The surface this nanobody covers is a largely helical stretch of a DUF4890 domain-containing protein from Adhaeribacter, where charged and polar side chains mix with a few nonpolar ones.

Target sequence: MKNLIFTFALILALTSGSAFAQSGNLDSRVANTTREMSAQLGLNESEYIKLKALNRERFSKAAQITSMYSNDVAMREMKLNELQNSFETELRAFLNPKQLESYAAYKESNASFTAFSDEEKK

Starting nanobody: QVQLQESGGGLVQPGGSLRLSCAASGLISNYYLMSWYRQAPGKERELVATTYIPTDSTQYADSVKGRFTISRDNAKNTVSLQMNSLKPEDTAVYYCNLVEFLPGKPLRYWGQGTQVTVSS

In silico complex, binder last:
């Protein structure tokens, strides 16, 4: 644990501004998507908090997958599908049956309801 | 392709009971929702009771709570609706509905319906 390490740690903390900008964009997408889904599903406070956490996790993982497999479309699509299926399984686990019915009906009319990006919503 | 077979409808006096049954075949997912809907003459179709198969969690319309019970029968992929203390306003065609959760869009299936008539 030497002086150079402490100086580096302070510089990394000061450069976190770029991470805040990226986190702010992620935070906005998470908040907007969670509000839309909550309105369609009729979530209570506890369920909203769970969904918000799930949405943050899936958007973060989708960005990682897109970056990691930027040169391999087939692997990227397979990993994003796996992520989507995992997310939907976790979501269904805390919804009651009436909320599950709403979820199903909304997905039938809006295929992009759980999409990872605005481009996929089109 | 999922197919639904309903049974158990009929004519009953007020205060009586009926048990509806719905058997599903052709399912490939362990994640599905089975529901009973009803439609009275001149009214829109309404959800009566629903159950989610992985958890057996249930919900009911307010108008039937305490009188109707949805349950899974011993036979796999079969649900029943026990209808007690029946009232004339319960008269309707009752439809079994199944939503199968697969990768991608969910798939929805309807039964042909069974008539329930509550009359003296």
């Amino acid at each position: 644990m030497k002086n150079l390490i402490f100086t580096f740690a302070l510089i990394l903390a000061l450069t976190s501004g770029s991470a805040f900008a990226q986190s702010g964009n992620l935070d906005s997408r998470v908040a907007n998507t969670t509000r839309e889904m909550s309105a369609q599903l009729g979530l209570n406070e506890s369920e909203y908090i769970k969904l918000k956490a799930l949405n943050r996790e899936r958007f973060s993982k989708a960005a990682q997958i897109t970056s990691m497999y930027s040169n391999d479309v087939a692997m990227r699509e397979m990993k994003l599908n796996e992520l989507q299926n995992s997310f939907e399984t976790e979501l269904r686990a805390f919804l009651n049956p009436k909320q599950l019915e709403s979820y199903a009906a909304y997905k039938e009319s809006n295929a992009s309801f759980t999409a990872f990006s605005d481009e996929e919503k089109k | 392709q999922v197919q639904l077979q309903e049974s158990g409808g009929g004519l009953v006096q007020p205060g009586g009971s009926l048990r509806l049954s719905c058997a599903a075949s052709g399912l490939i997912s362990n994640y599905y929702l089975m529901s009973w809907y009803r439609q009275a003459p001149g009214k829109e179709r309404e959800l009566v009771a629903t159950t989610y198969i992985p958890t057996d969690s249930t919900q009911y319309a307010d108008s039937v709570k305490g009188r109707f019970t949805i349950s899974r029968d011993n036979a796999k992929n079969t649900v029943s609706l026990q209808m007690n203390s029946l009232k004339p306003e319960d008269t309707a065609v009752y439809y079994c509905n199944l939503v199968e959760f697969l990768p991608g869009k969910p798939l929805r299936y309807w039964g042909q319906g069974t008539q329930v008539t509550v009359s003296s």

All structures and changes in binding described here are computed, and none has been measured. Each variant makes one or more swaps in the template, meaning the best design so far. Swaps are always in the binder, and numbering runs sequentially along each chain instead of following an antibody scheme.

What is the expected binding outcome of Y to R at position 52 with F to W at position 101? Probably much weaker binding. In CDR2, Y52 hydrogen-bonds to target R92 and rests against it and L100, while F101 in CDR3 lies against target R92, L100, Y103 and A104. The variant cannot be placed reliably, so its contacts are unknown. Arginine may repel R92, and tryptophan may be too bulky.

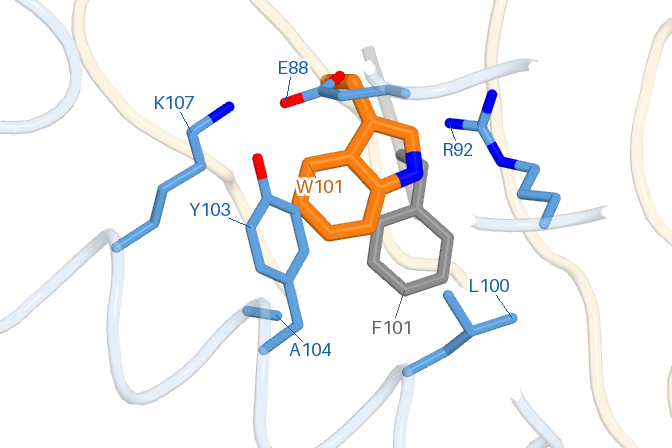
F to W at position 101, with the old side chain gray, the new one orange, and target residues including R92, L100 and Y103 blue. These views use one predicted model apiece and draw its polar contacts as dashes; the discussion ignores those that don't recur across predictions.

Is it true that K to R at position 105 with R to F at position 108 would impair recognition? True, and severely, in the prediction. In CDR3, K105 only grazes the target, but R108 forms salt bridges with target E101 and E108. No dependable complex emerges. Phenylalanine cannot pair with those acids, which makes it the likelier cause.

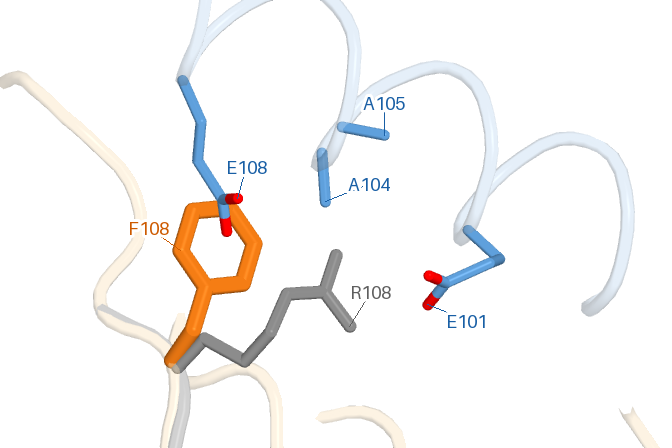
R to F at position 108, overlaid on the template's pose near target E101 and E108.

How is binding affected by F to H at position 101? Negatively, by a large predicted margin. This swap alone leaves the binder without a convincing placement. Histidine keeps a flat ring but is smaller and more polar, so it probably suits the nonpolar patch around target L100 and Y103 poorly.

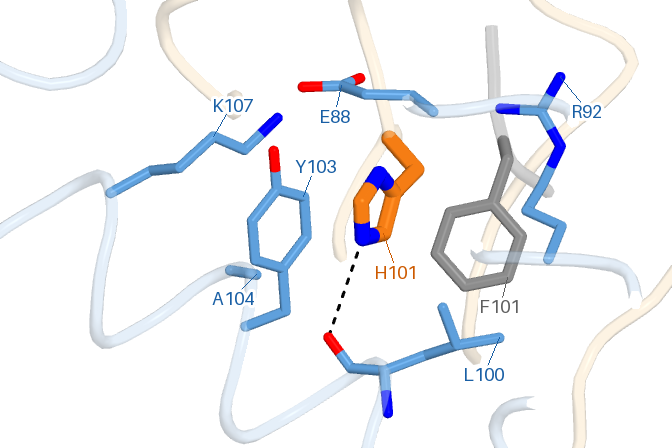
F to H at position 101, beside target R92, L100, Y103 and A104.

What should we expect from L to I at position 33 with F to E at position 101? Probably greatly diminished binding. L33 in CDR1 touches target P97, L100 and E101, sharing L100 with the binder's F101. The new arrangement is uncertain. Putting a charge in place of that ring seems costlier than changing leucine's branching, though this variant cannot separate the two.

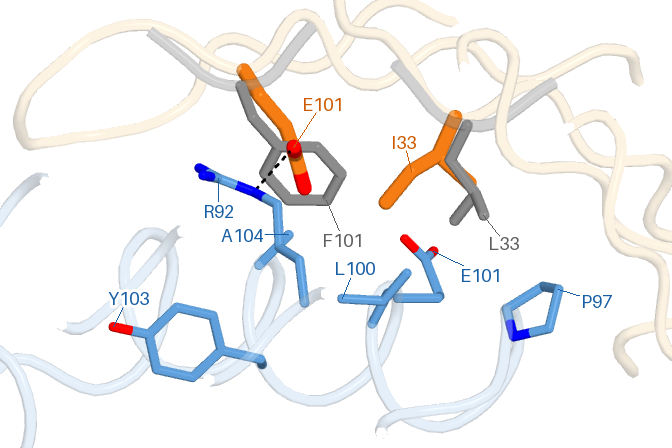
L to I at position 33 and F to E at position 101, near target R92, P97, L100 and Y103.

Would F to W at position 101 with P to R at position 106 impair recognition? Yes, predicted recognition falls sharply. P106 in CDR3 sits against target A104 and K107, so arginine there could meet a like charge. With no trustworthy structure, either that or the larger ring at 101 could be responsible.

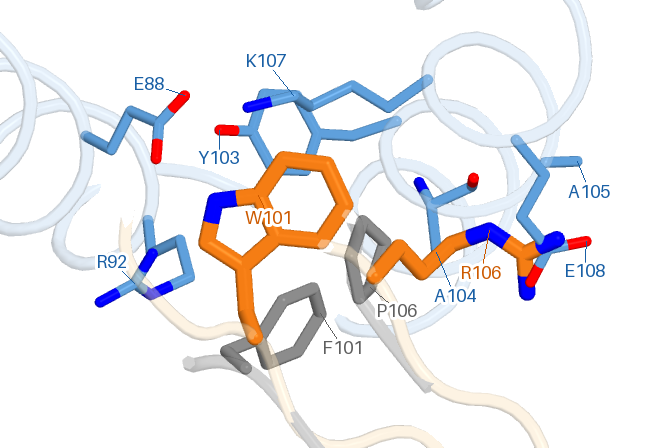
F to W at position 101 and P to R at position 106, overlaid on the template's pose near target R92, A104 and K107.

How does binding respond to S to E at position 57, V to L at position 99 and P to E at position 106? Negatively, the prediction says. E57 in CDR2 keeps serine's contact with target P97 and adds N96, while L99 in CDR3 sits more firmly on target A104. E106 trades proline's packing for salt bridges to target R92 and K107, but comes close to the target's negative E88. Binder S35 gains a hydrogen bond to target E101.

Meanwhile, binder Y52 lets go of target R92 and touches P97, and binder F101 loses target A104. Repulsion and these losses may outweigh the gains.

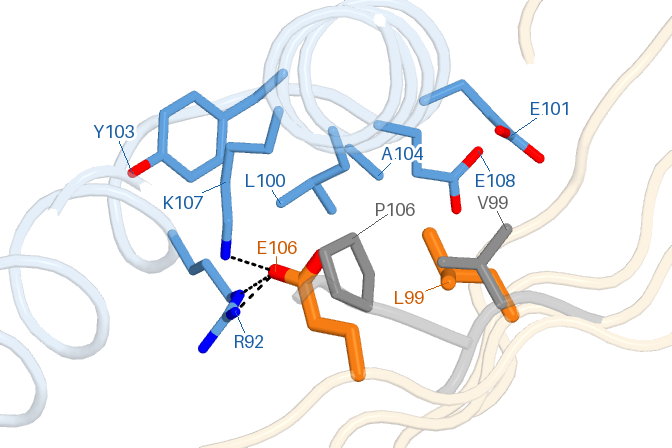
P to E at position 106 and V to L at position 99, with target R92, A104 and K107.

What is the likely outcome of Y to E at position 31 with Y to P at position 52? Probably far poorer binding, with no clear bound arrangement. In the template, Y31 in CDR1 leans on target T89. Proline at 52 removes the ring and hydroxyl that meet target R92 and could distort CDR2, although the glutamate may also contribute.

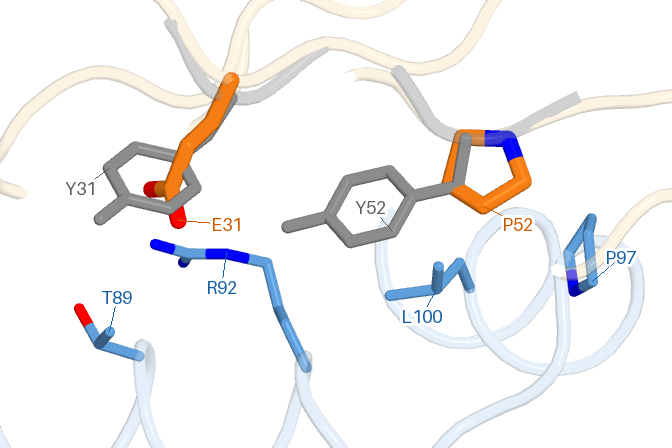
Y to E at position 31 and Y to P at position 52, overlaid on the template's pose near target T89, R92 and L100.

Is it true that T to K at position 58 with F to W at position 101 would hurt recognition? True, the computed loss is large, and the binder's placement is unresolved. T58 in CDR2 merely brushes target P97. Tryptophan at 101 has now fared badly with three different partners, suggesting a poor fit against target L100 and its neighbours, though it has not been tried alone.

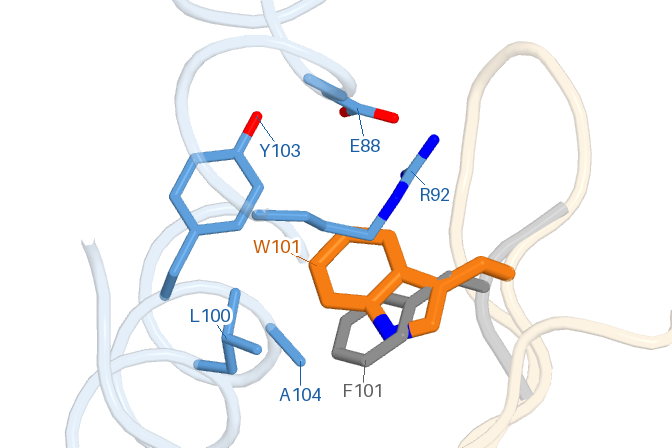
F to W at position 101, among target E88, R92, L100, Y103 and A104.

How is binding affected by L to Y at position 33 with Y to H at position 52? Very negatively, as modelled. Both original side chains touch target L100, and no reliable structure shows what their replacements do. Tyrosine could crowd position 33, while the shorter histidine may fail to reach target R92.

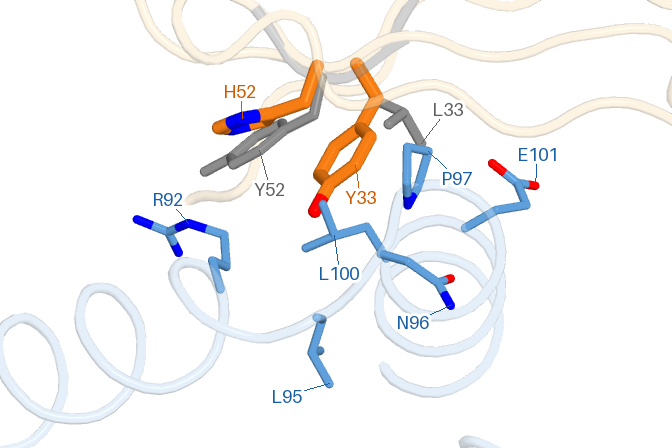
L to Y at position 33 and Y to H at position 52, overlaid on the template's pose near target R92, P97 and L100.

What is the expected effect of G to L at position 104? Probably diminished binding. This CDR3 glycine skims target E88 and K107, whereas leucine settles against target N81 and Q84, and binder Y52 picks up target P97. Added contacts do not explain the decline. Perhaps the loop needs a backbone shape that glycine adopts more easily.

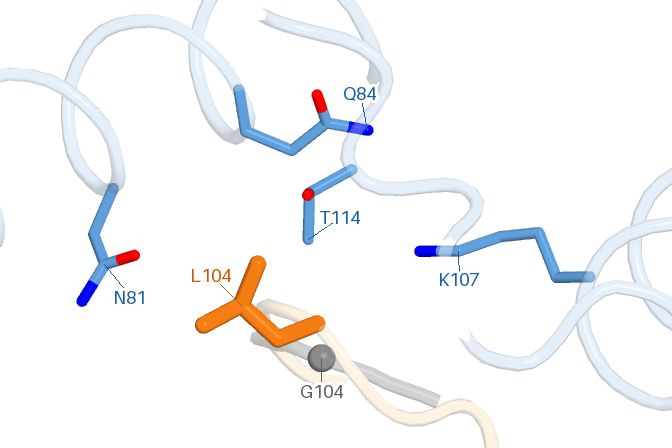
G to L at position 104, with target N81, Q84 and K107.

Would Y to L at position 31 with P to V at position 106 impair recognition? No, recognition is predicted to improve, and both swaps enter the template. L31 gives up tyrosine's contact with target T89 and only grazes R92. V106 covers target A104 and K107, as proline does. Valine may keep that nonpolar contact while freeing the backbone, but neither swap can be credited alone.

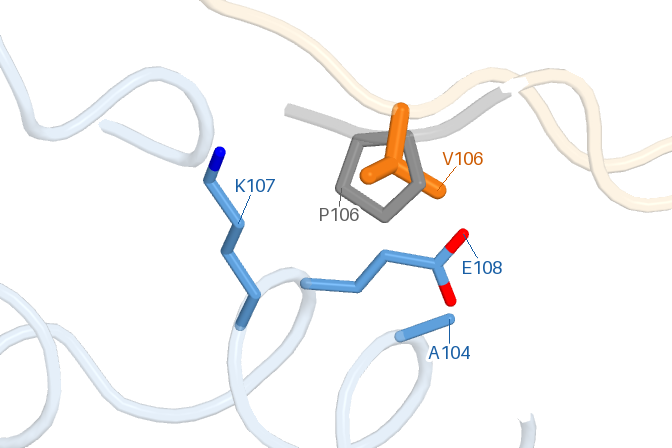
P to V at position 106, beside target A104, K107 and E108.

How does R to N at position 108 affect binding? Negatively, with a steep predicted drop and no credible complex. Asparagine is polar but short and neutral, so it cannot replace arginine's salt bridges to target E101 and E108. Because this swap comes alone, it suggests that charge, reach or both matter here.

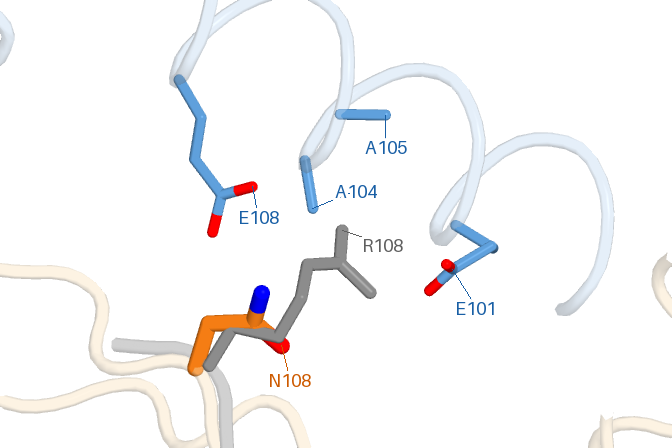
R to N at position 108, overlaid on the template's pose near target E101 and E108.

What outcome is expected from F to V at position 101? Probably much weaker binding. In the current template, the ring contacts target R92, L100 and A104, while the valine variant finds no settled position. Being nonpolar is apparently not enough, as valine is likely too short to span this patch.

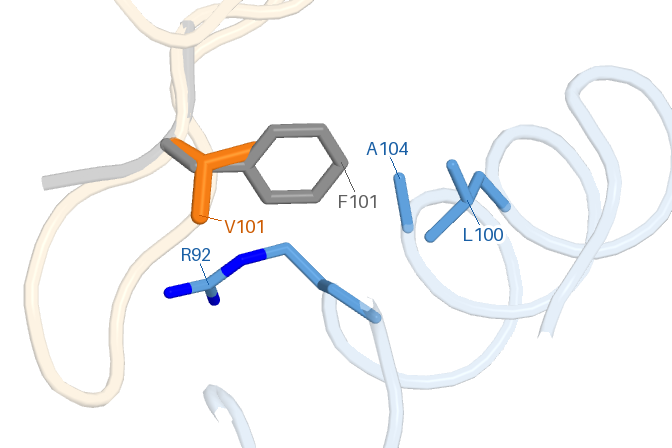
F to V at position 101, overlaid on the template's pose near target R92, L100 and A104.

Is it true that T to K at position 50, G to M at position 104 and R to S at position 108 would impair recognition? True, the predicted damage is heavy, and the new contacts cannot be read. In the template, T50 in CDR2 touches target P97, and the backbone of G104 hydrogen-bonds to target N85. Losing the salt bridges of R108 could be enough, though both larger side chains may add strain.

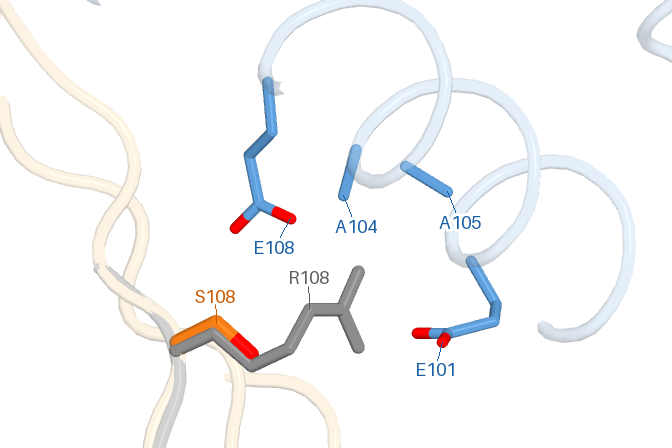
R to S at position 108, overlaid on the template's pose near target E101 and E108.

How is binding affected by L to I at position 33 with Q to Y at position 59? It isn't, really, in the prediction, so the template stays. I33 keeps target L100 and E101 but loses P97. In CDR2, Q59 touches target N96, P97 and K98, while tyrosine keeps only K98. The tolerance for isoleucine here points to glutamate at binder position 101 as the trouble in their earlier pairing.

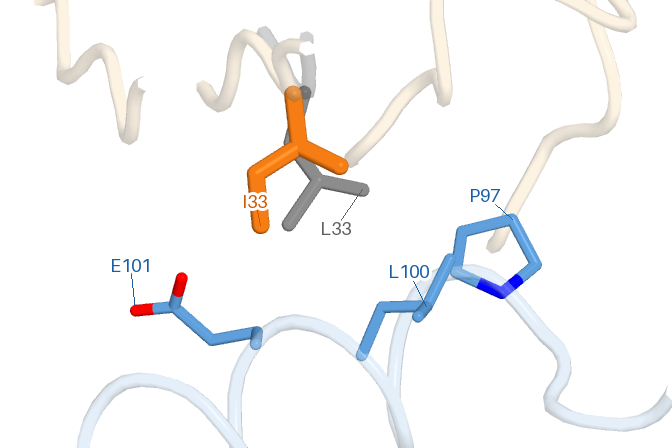
L to I at position 33, with target P97, L100 and E101.

What is the expected binding outcome of P to T at position 103? Probably improved binding, and the swap joins the template. This CDR3 proline hardly reaches target N85, whereas threonine nestles against Q84 and N85 and hydrogen-bonds to the latter. The backbone of binder G104 now bonds to target E88 and binder T50 reaches target K98, although binder F101 loses target A104. A small hydroxyl side chain plausibly suits these amide neighbours.

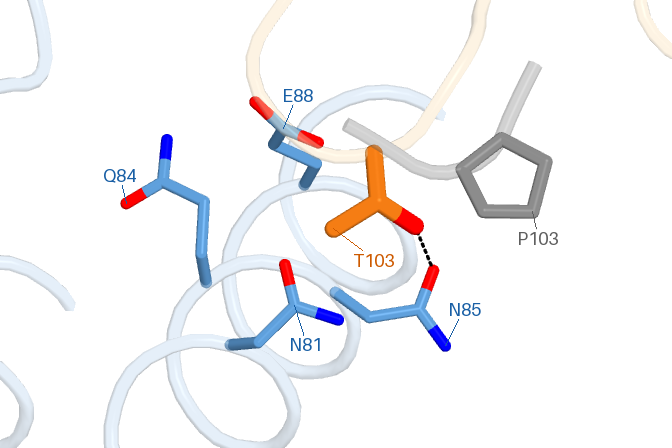
P to T at position 103, with target N81, Q84, N85 and E88.

Would I to T at position 28, D to G at position 56 and T to V at position 58 impair recognition? No, predicted recognition improves, and all three are kept. Position 28 in CDR1 and position 56 in CDR2 make no lasting target contact before or after, and position 58 still only brushes target P97. The contacts do not explain this gain.

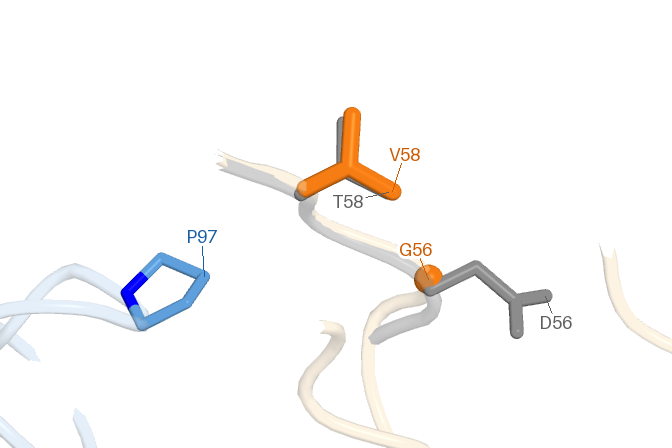
T to V at position 58 and D to G at position 56, with target P97.

That variant is the best design overall, predicted to bind far better than the start. It carries T28, L31, G56, V58, T103 and V106.

Final nanobody: QVQLQESGGGLVQPGGSLRLSCAASGLTSNLYLMSWYRQAPGKERELVATTYIPTGSVQYADSVKGRFTISRDNAKNTVSLQMNSLKPEDTAVYYCNLVEFLTGKVLRYWGQGTQVTVSS

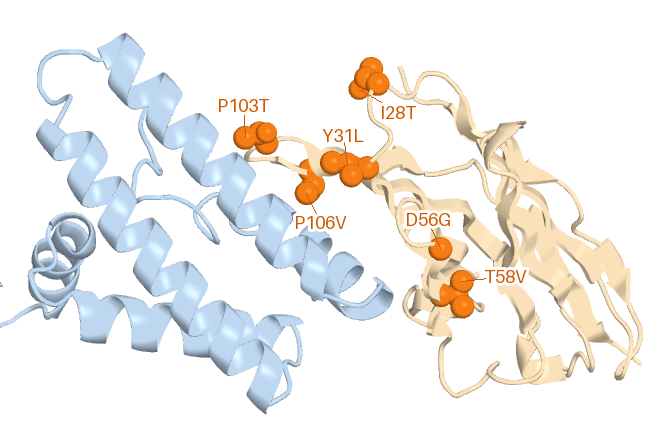
The whole final complex, with the target pale blue, the binder pale orange, and side chains that differ from the start as orange spheres.

For this target, the predictions favor a nonpolar centre with polar and charged partners around it. The clearest preferences are phenylalanine at binder position 101, against target R92, L100 and Y103, and arginine at 108, paired with target E101 and E108. Binder Y52 and an aliphatic side chain at 33 also cover target L100. Binder T50, S57 and Q59 meet target P97, Y37 hydrogen-bonds to target E101, and Q59 and the backbone of Y60 bond to target K98, though none of these is tested alone.

Along CDR3, the predictions favor threonine at 103 facing target Q84 and N85, glycine at 104 and, less certainly, valine at 106. They argue against smaller, more polar or probably bulkier side chains at 101, neutral replacements at 108, and large residues at 104. Every variant that replaces Y52 also fares badly, though always alongside another swap. Even new salt bridges deserve caution when they bring like charges together or displace existing contacts.